# A nanobody against Halomonas glutaredoxin 1

Target, glutaredoxin 1 from Halomonas: MLLAKASQLRHNGRNFLLKAYYFKGALPMFVVIFGRMSCPFCVRAKQLADHLESTGKIEGYRYVDMPTEGVTKEDIAKTAGKPIHTVPQIFVDQQHIGGFTEFDHYVRNKQLLAS

Starting nanobody, numbered sequentially along the chain: EVQLVESGGGLVQPGGSLRLSCAASGFTVYDAAIAWFRQAPGKEREGVSGIISFDGSTYYADSVKGRFTISSDNAKNTVYLQMNSLRPEDTAVYYCARSKGDPFGPLDERGFDYWGKGTLVTVSS

All structures and binding effects described here were computed rather than measured.

## The binder loops facing target Arg36, Pro40 and Phe41

The first trial gave the binder glycine in place of Asp55, threonine in place of Pro103 and glutamate in place of Arg110, and predicted affinity rose greatly. In CDR2, Gly55 only grazed target Pro40, where the aspartate had rested. In CDR3, Thr103 gained a backbone hydrogen bond to target Arg36, and Glu110 lay against target His85 as the arginine had. No single swap could claim the gain, but all three were kept in the template, the best design so far and the basis for further swaps.

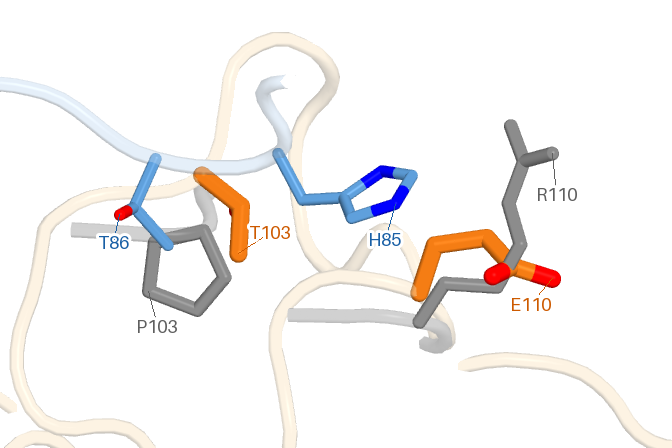
Threonine in place of Pro103 and glutamate in place of Arg110, with old side chains gray, new ones orange, and target His85 and Thr86 blue. Dashes in these pictures mark polar contacts in a single prediction; the description keeps to bonds found in a majority of the models.

Next to the template, a variant with threonine in place of Ile52, lysine in place of Gly101 and tyrosine in place of Gly111 was predicted to bind far worse. It could not be placed reliably on the target. Ile52 had covered target Pro40 and Phe41, a hydrophobic patch that probably suited threonine less. Both glycines had skimmed target Thr86, where large side chains may not have fitted.

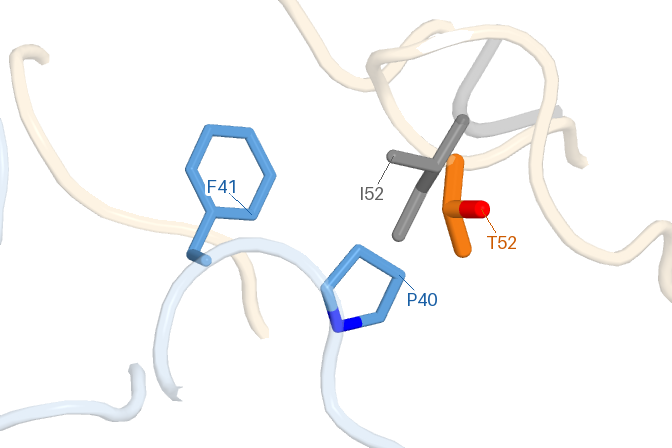
Threonine in place of Ile52 by target Pro40 and Phe41, overlaid on the template's pose.

With tyrosine in place of Asp31 and leucine in place of both Lys100 and Thr103, the template remained much the better predicted binder. No dependable complex emerged. Asp31 in CDR1 had formed a salt bridge with target Arg44, and Lys100 another with target Glu102. Neutral side chains could preserve neither, though the two losses need not have mattered equally.

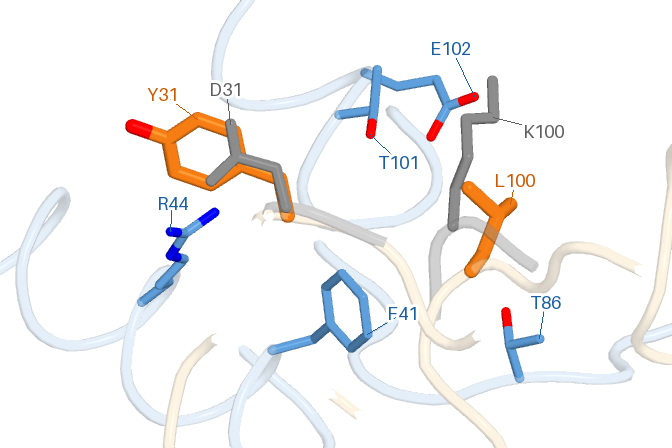
Leucine in place of Lys100 and tyrosine in place of Asp31 near target Arg44, Thr101 and Glu102, overlaid on the template's pose.

Phenylalanine in place of Tyr30 and glutamate in place of Ser57 brought a loss in predicted affinity. Position 30 still only brushed target Arg44. Glu57 reached further onto target Pro40 than serine had, while the hydrogen bond from Thr103 to target Arg36 disappeared. That loss, or a charge laid against a nonpolar ring, may have outweighed the added contact.

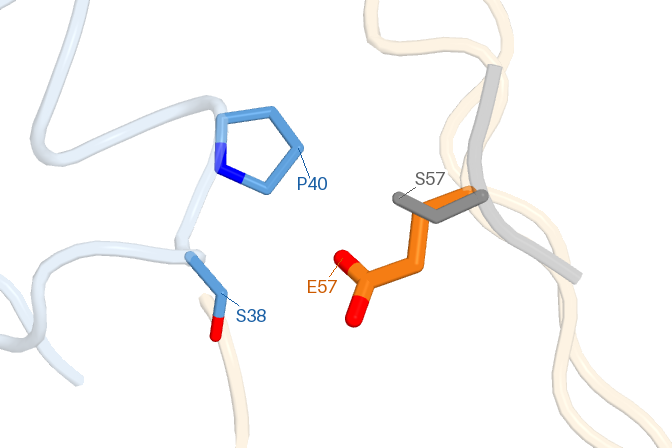
Glutamate in place of Ser57 beside target Ser38 and Pro40.

## CDR3 at target Arg36 and Val87

Compared with the template, the variant carrying serine in place of Asp102 and proline in place of Thr103 was expected to bind far worse. Its position on the target was uncertain. The template's Asp102 had formed a salt bridge with target Arg36, touched target Cys39 and hydrogen-bonded to target Val87, backbone to backbone. Serine lacked the charge for the bridge, and proline may have restricted the loop.

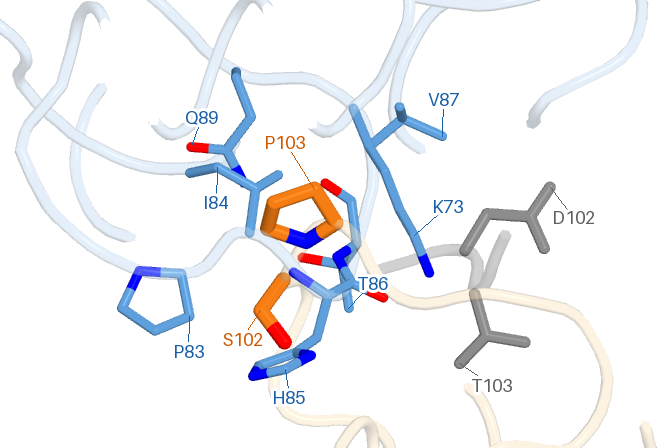
Serine in place of Asp102 and proline in place of Thr103 near target His85, Thr86 and Val87, overlaid on the template's pose.

When the binder took serine in place of Tyr30, isoleucine in place of Gly55 and asparagine in place of Asp102, the template again bound far better in the predictions. The variant found no convincing pose. Asparagine matches aspartate in size but is neutral, which suggested a need for charge near target Arg36. Added bulk at position 55, beside target Pro40, was another possible cause.

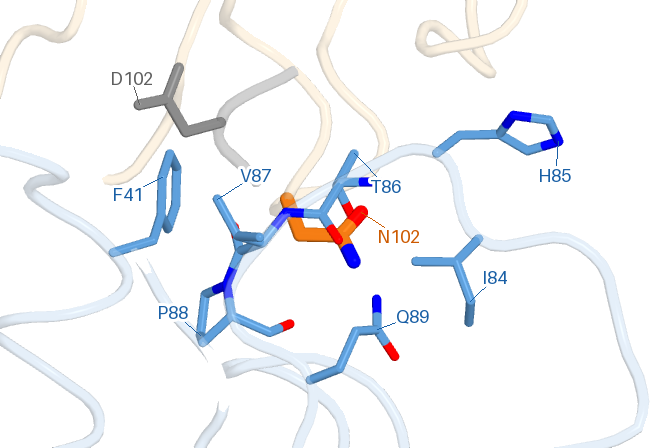
Asparagine in place of Asp102 near target Phe41 and Val87, overlaid on the template's pose.

## The helical surface at target Phe41, Arg44 and Thr101

After serine went in place of Tyr30 and leucine in place of Lys100, the binder showed a gain in predicted affinity and became the template. Ser30 stayed marginal to target Arg44. Leu100 kept the contact with target Thr101 but gave up the salt bridge to target Glu102. That bridge was evidently dispensable, perhaps because burying part of a lysine cost more than the pairing returned. Both swaps had appeared in much poorer variants, whose other changes now looked more suspect.

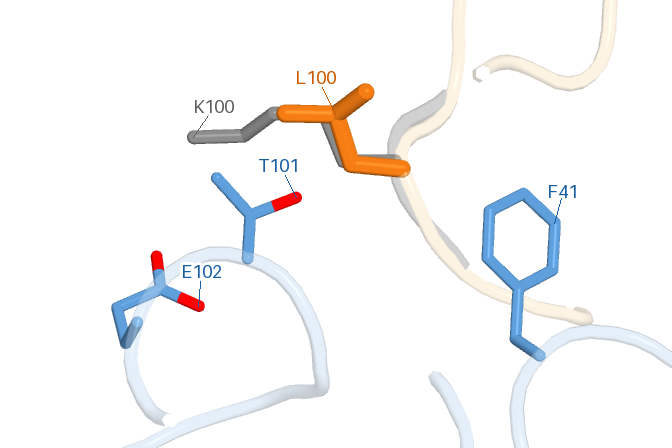
Leucine in place of Lys100 by target Phe41, Thr101 and Glu102.

Against this template, a variant with glutamate in place of Asp31, methionine in place of Phe54 and phenylalanine in place of Leu100 was modelled as a weaker binder. Glu31 kept the negative charge yet lost the salt bridge to target Arg44, suggesting that side-chain length mattered. Met54 covered target Pro40, Phe41 and Arg44 as the ring had, though with a more flexible chain. Phe100 added contact with target Phe41 without rescuing the design.

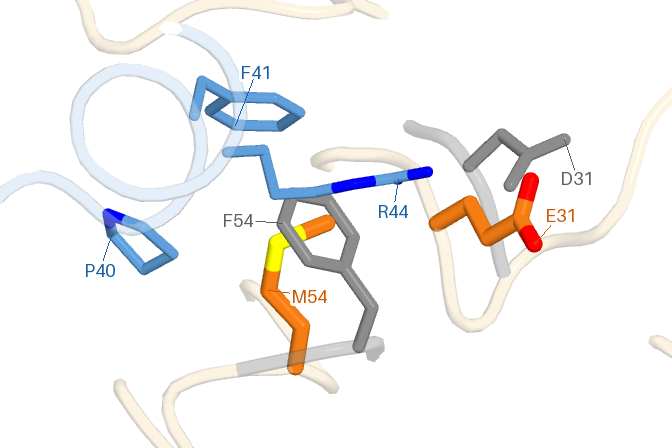
Methionine in place of Phe54 and glutamate in place of Asp31 by target Pro40, Phe41 and Arg44.

With tryptophan in place of Ser30, methionine in place of Leu100 and glutamine in place of Glu110, the template was roughly matched in predicted binding, and was kept. Even tryptophan scarcely reached target Arg44. Met100 touched target Thr101 more lightly than leucine had, and Gln110 still rested on target His85. Unless opposing effects cancelled, these positions had some latitude, and position 110 did not need a negative charge.

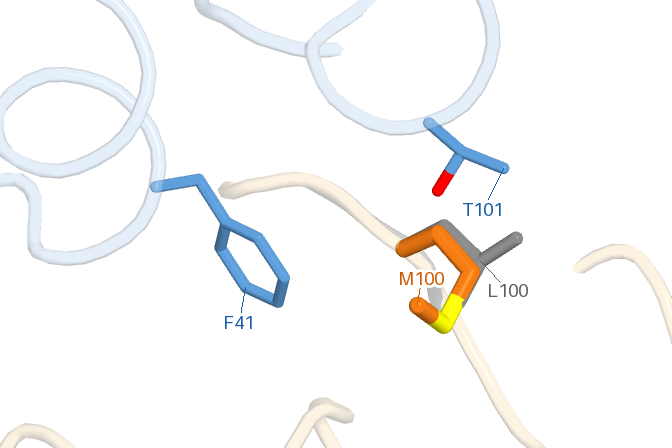
Methionine in place of Leu100 beside target Phe41 and Thr101.

Aspartate in place of Ser30, valine in place of Phe54 and threonine in place of Gly101 produced a large loss in predicted affinity. No trustworthy pose remained. Valine was probably too short to span target Pro40, Phe41 and Arg44 as Phe54 had. Gly101 had lain just within reach of target Phe41, Thr86 and Val87, so a branched side chain there may have crowded the interface.

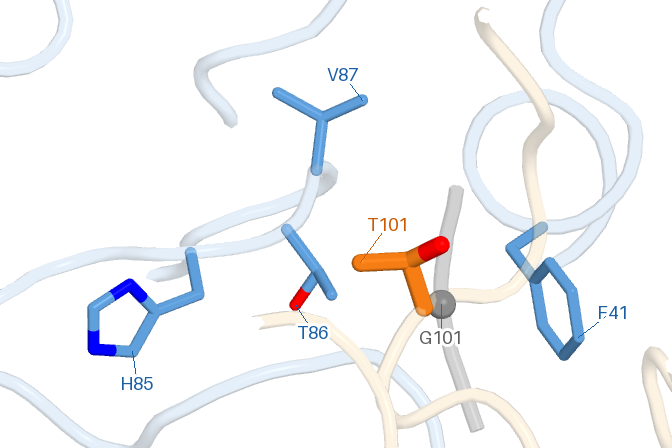
Threonine in place of Gly101 near target Phe41, Thr86 and Val87, overlaid on the template's pose.

Relative to the template, the variant with lysine in place of Leu100, proline in place of Thr103 and serine in place of Glu110 was predicted to bind far worse. Lys100 restored the salt bridge to target Glu102, Pro103 retained the backbone bond to target Arg36, and Ser110 still met target His85. Binder Phe104 even gained a backbone bond to target His85, although binder Ala33 lost contact with target Phe41. These contacts did not explain so large a drop.

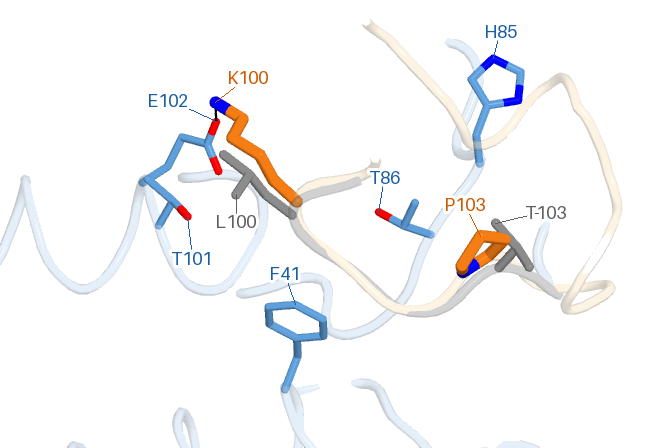
Proline in place of Thr103 and lysine in place of Leu100 near target His85, Thr86, Thr101 and Glu102.

## Around target Cys39, Pro40 and Phe41

Given histidine in place of Asp31, proline in place of Ile52 and arginine in place of Asp102, the variant left the template far ahead in predicted binding. It had no well-defined pose. Both acidic partners of target Arg44 and Arg36 were gone, and Arg102 would likely have repelled the latter. Proline may also have distorted the strand that had held Ile52 against target Pro40 and Phe41.

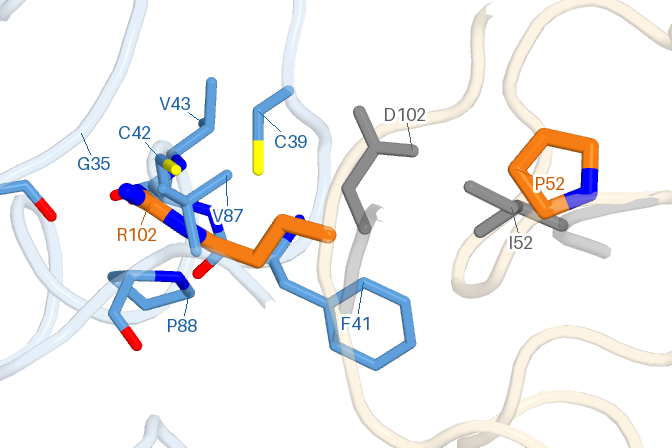
Arginine in place of Asp102 and proline in place of Ile52 near target Cys39, Phe41 and Val87, overlaid on the template's pose.

After leucine was put in place of Ala33, isoleucine in place of Ser57 and valine in place of Pro106, predicted affinity rose, and this design became the template. Leu33 offered target Phe41 more hydrocarbon than alanine had. Ile57 settled onto target Pro40, as Glu57 once had, but without a charge. Position 106 made no lasting target contact before or after, and Asp102 slipped off target Cys39. Fuller hydrophobic coverage plausibly explained the gain, though no swap was tested alone.

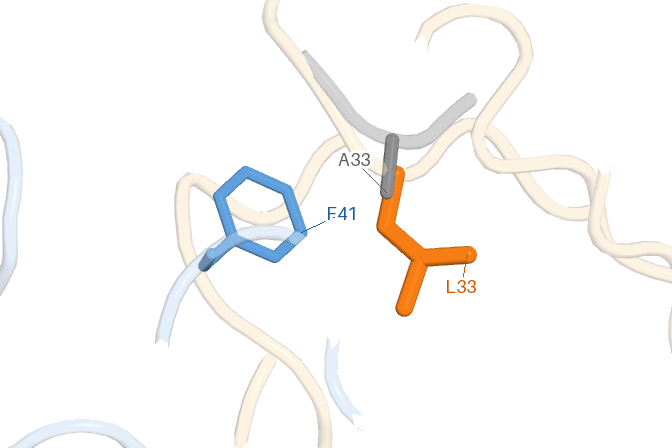
Leucine in place of Ala33 against target Phe41.

Beside the new template, a variant with tyrosine in place of Phe54, glutamate in place of Leu100 and asparagine in place of Asp102 was expected to bind far worse. Tyr54 and the unchanged Leu33 both lost contact with target Phe41. Glu100 brought a like charge close to target Glu102. Asn102 kept the backbone bond to target Val87 and touched target Cys39, but lost the salt bridge to target Arg36. A new backbone bond from Phe104 to that arginine apparently did not compensate.

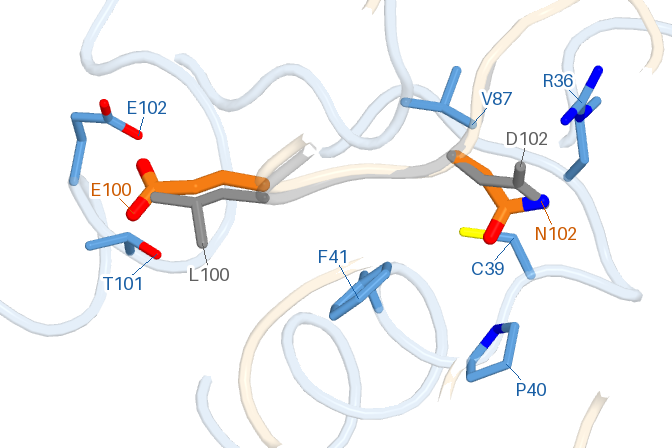
Asparagine in place of Asp102 and glutamate in place of Leu100 near target Arg36, Val87 and Glu102.

## The pocket lined by target Met66, Lys73 and Ile84

With phenylalanine in place of Leu33, aspartate in place of Tyr59 and tryptophan in place of Phe104, the template stayed much the stronger predicted binder. Phe33 still met target Phe41, while Asp59 lost the tyrosine's faint contact with target Arg36. Phe104 had nestled among target Met66, Lys73 and Ile84 through Val87. Tryptophan lost Ile84 and His85 from that set, suggesting a poorer fit. Thr103 also lost its bond to target Arg36. Asp102 gained contact with target Cys39 and Val87, and Glu110 a hydrogen bond to target His85, seemingly to little benefit.

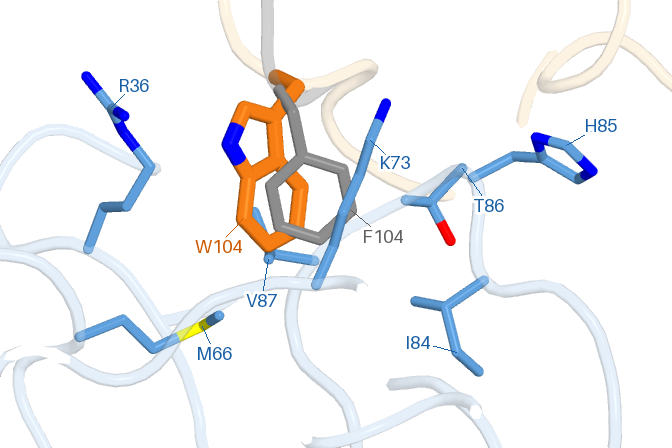
Tryptophan in place of Phe104 among target Met66, Lys73 and Ile84 through Val87.

Proline in place of both Leu100 and Thr103, with leucine in place of Phe104, caused a large fall in predicted affinity. Pro100 only grazed target Thr101 and Phe41, while Pro103 kept the backbone bond to target Arg36. Leu104 gained a backbone bond to target His85, and Asp102 regained target Cys39. However, leucine no longer reached target Met66, Ile84 or Val87, and probably left the pocket underfilled.

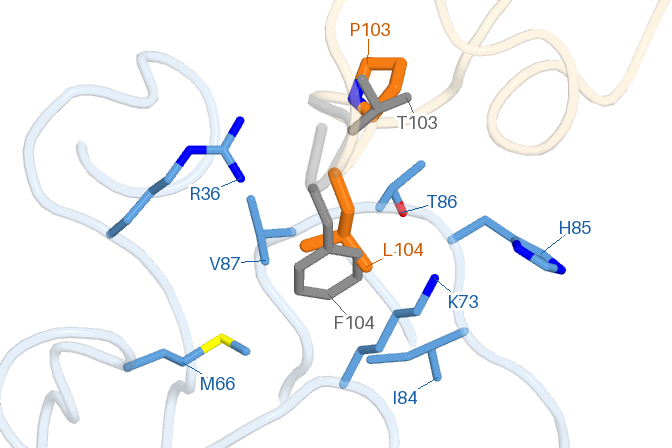
Leucine in place of Phe104 and proline in place of Thr103 near target Arg36, Met66, Lys73 and Ile84 through Val87.

## What the predictions favor at this interface

The best design overall carried Ser30, Leu33, Gly55, Ile57, Leu100, Thr103, Val106 and Glu110. It was predicted to bind far better than the starting nanobody, with a confidently modelled interface.

Best design: EVQLVESGGGLVQPGGSLRLSCAASGFTVSDALIAWFRQAPGKEREGVSGIISFGGITYYADSVKGRFTISSDNAKNTVYLQMNSLRPEDTAVYYCARSLGDTFGVLDEEGFDYWGKGTLVTVSS

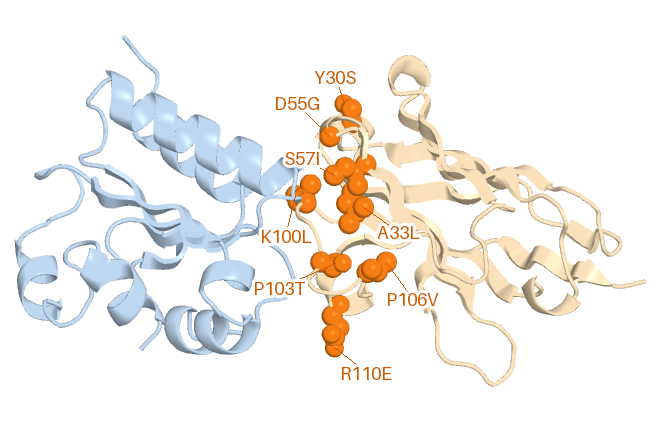
The whole final complex, with the target pale blue, the binder pale orange and side chains that differ from the start as orange spheres.

Because swaps always came in groups, the preferences at single positions remained inferences. The predictions favored hydrophobic cover for target Pro40 and Phe41, supplied by binder Leu33, Ile52, Phe54 and Ile57. They also favored phenylalanine at binder position 104, which reached more of the pocket by target Met66 and Ile84 than either tryptophan or leucine.

Binder Asp31 paired with target Arg44, and binder Asp102 paired with target Arg36 while its backbone bonded to target Val87. Every variant that replaced either aspartate fared worse. The favored designs had threonine at binder position 103 and an uncharged, aliphatic side chain at 100 against target Thr101. Binder positions 30 and 110 appeared more forgiving.

The predictions argued against replacing binder Gly101, returning proline to 103, putting an acid at 100 near target Glu102, or removing the negative charge at 102 near target Arg36.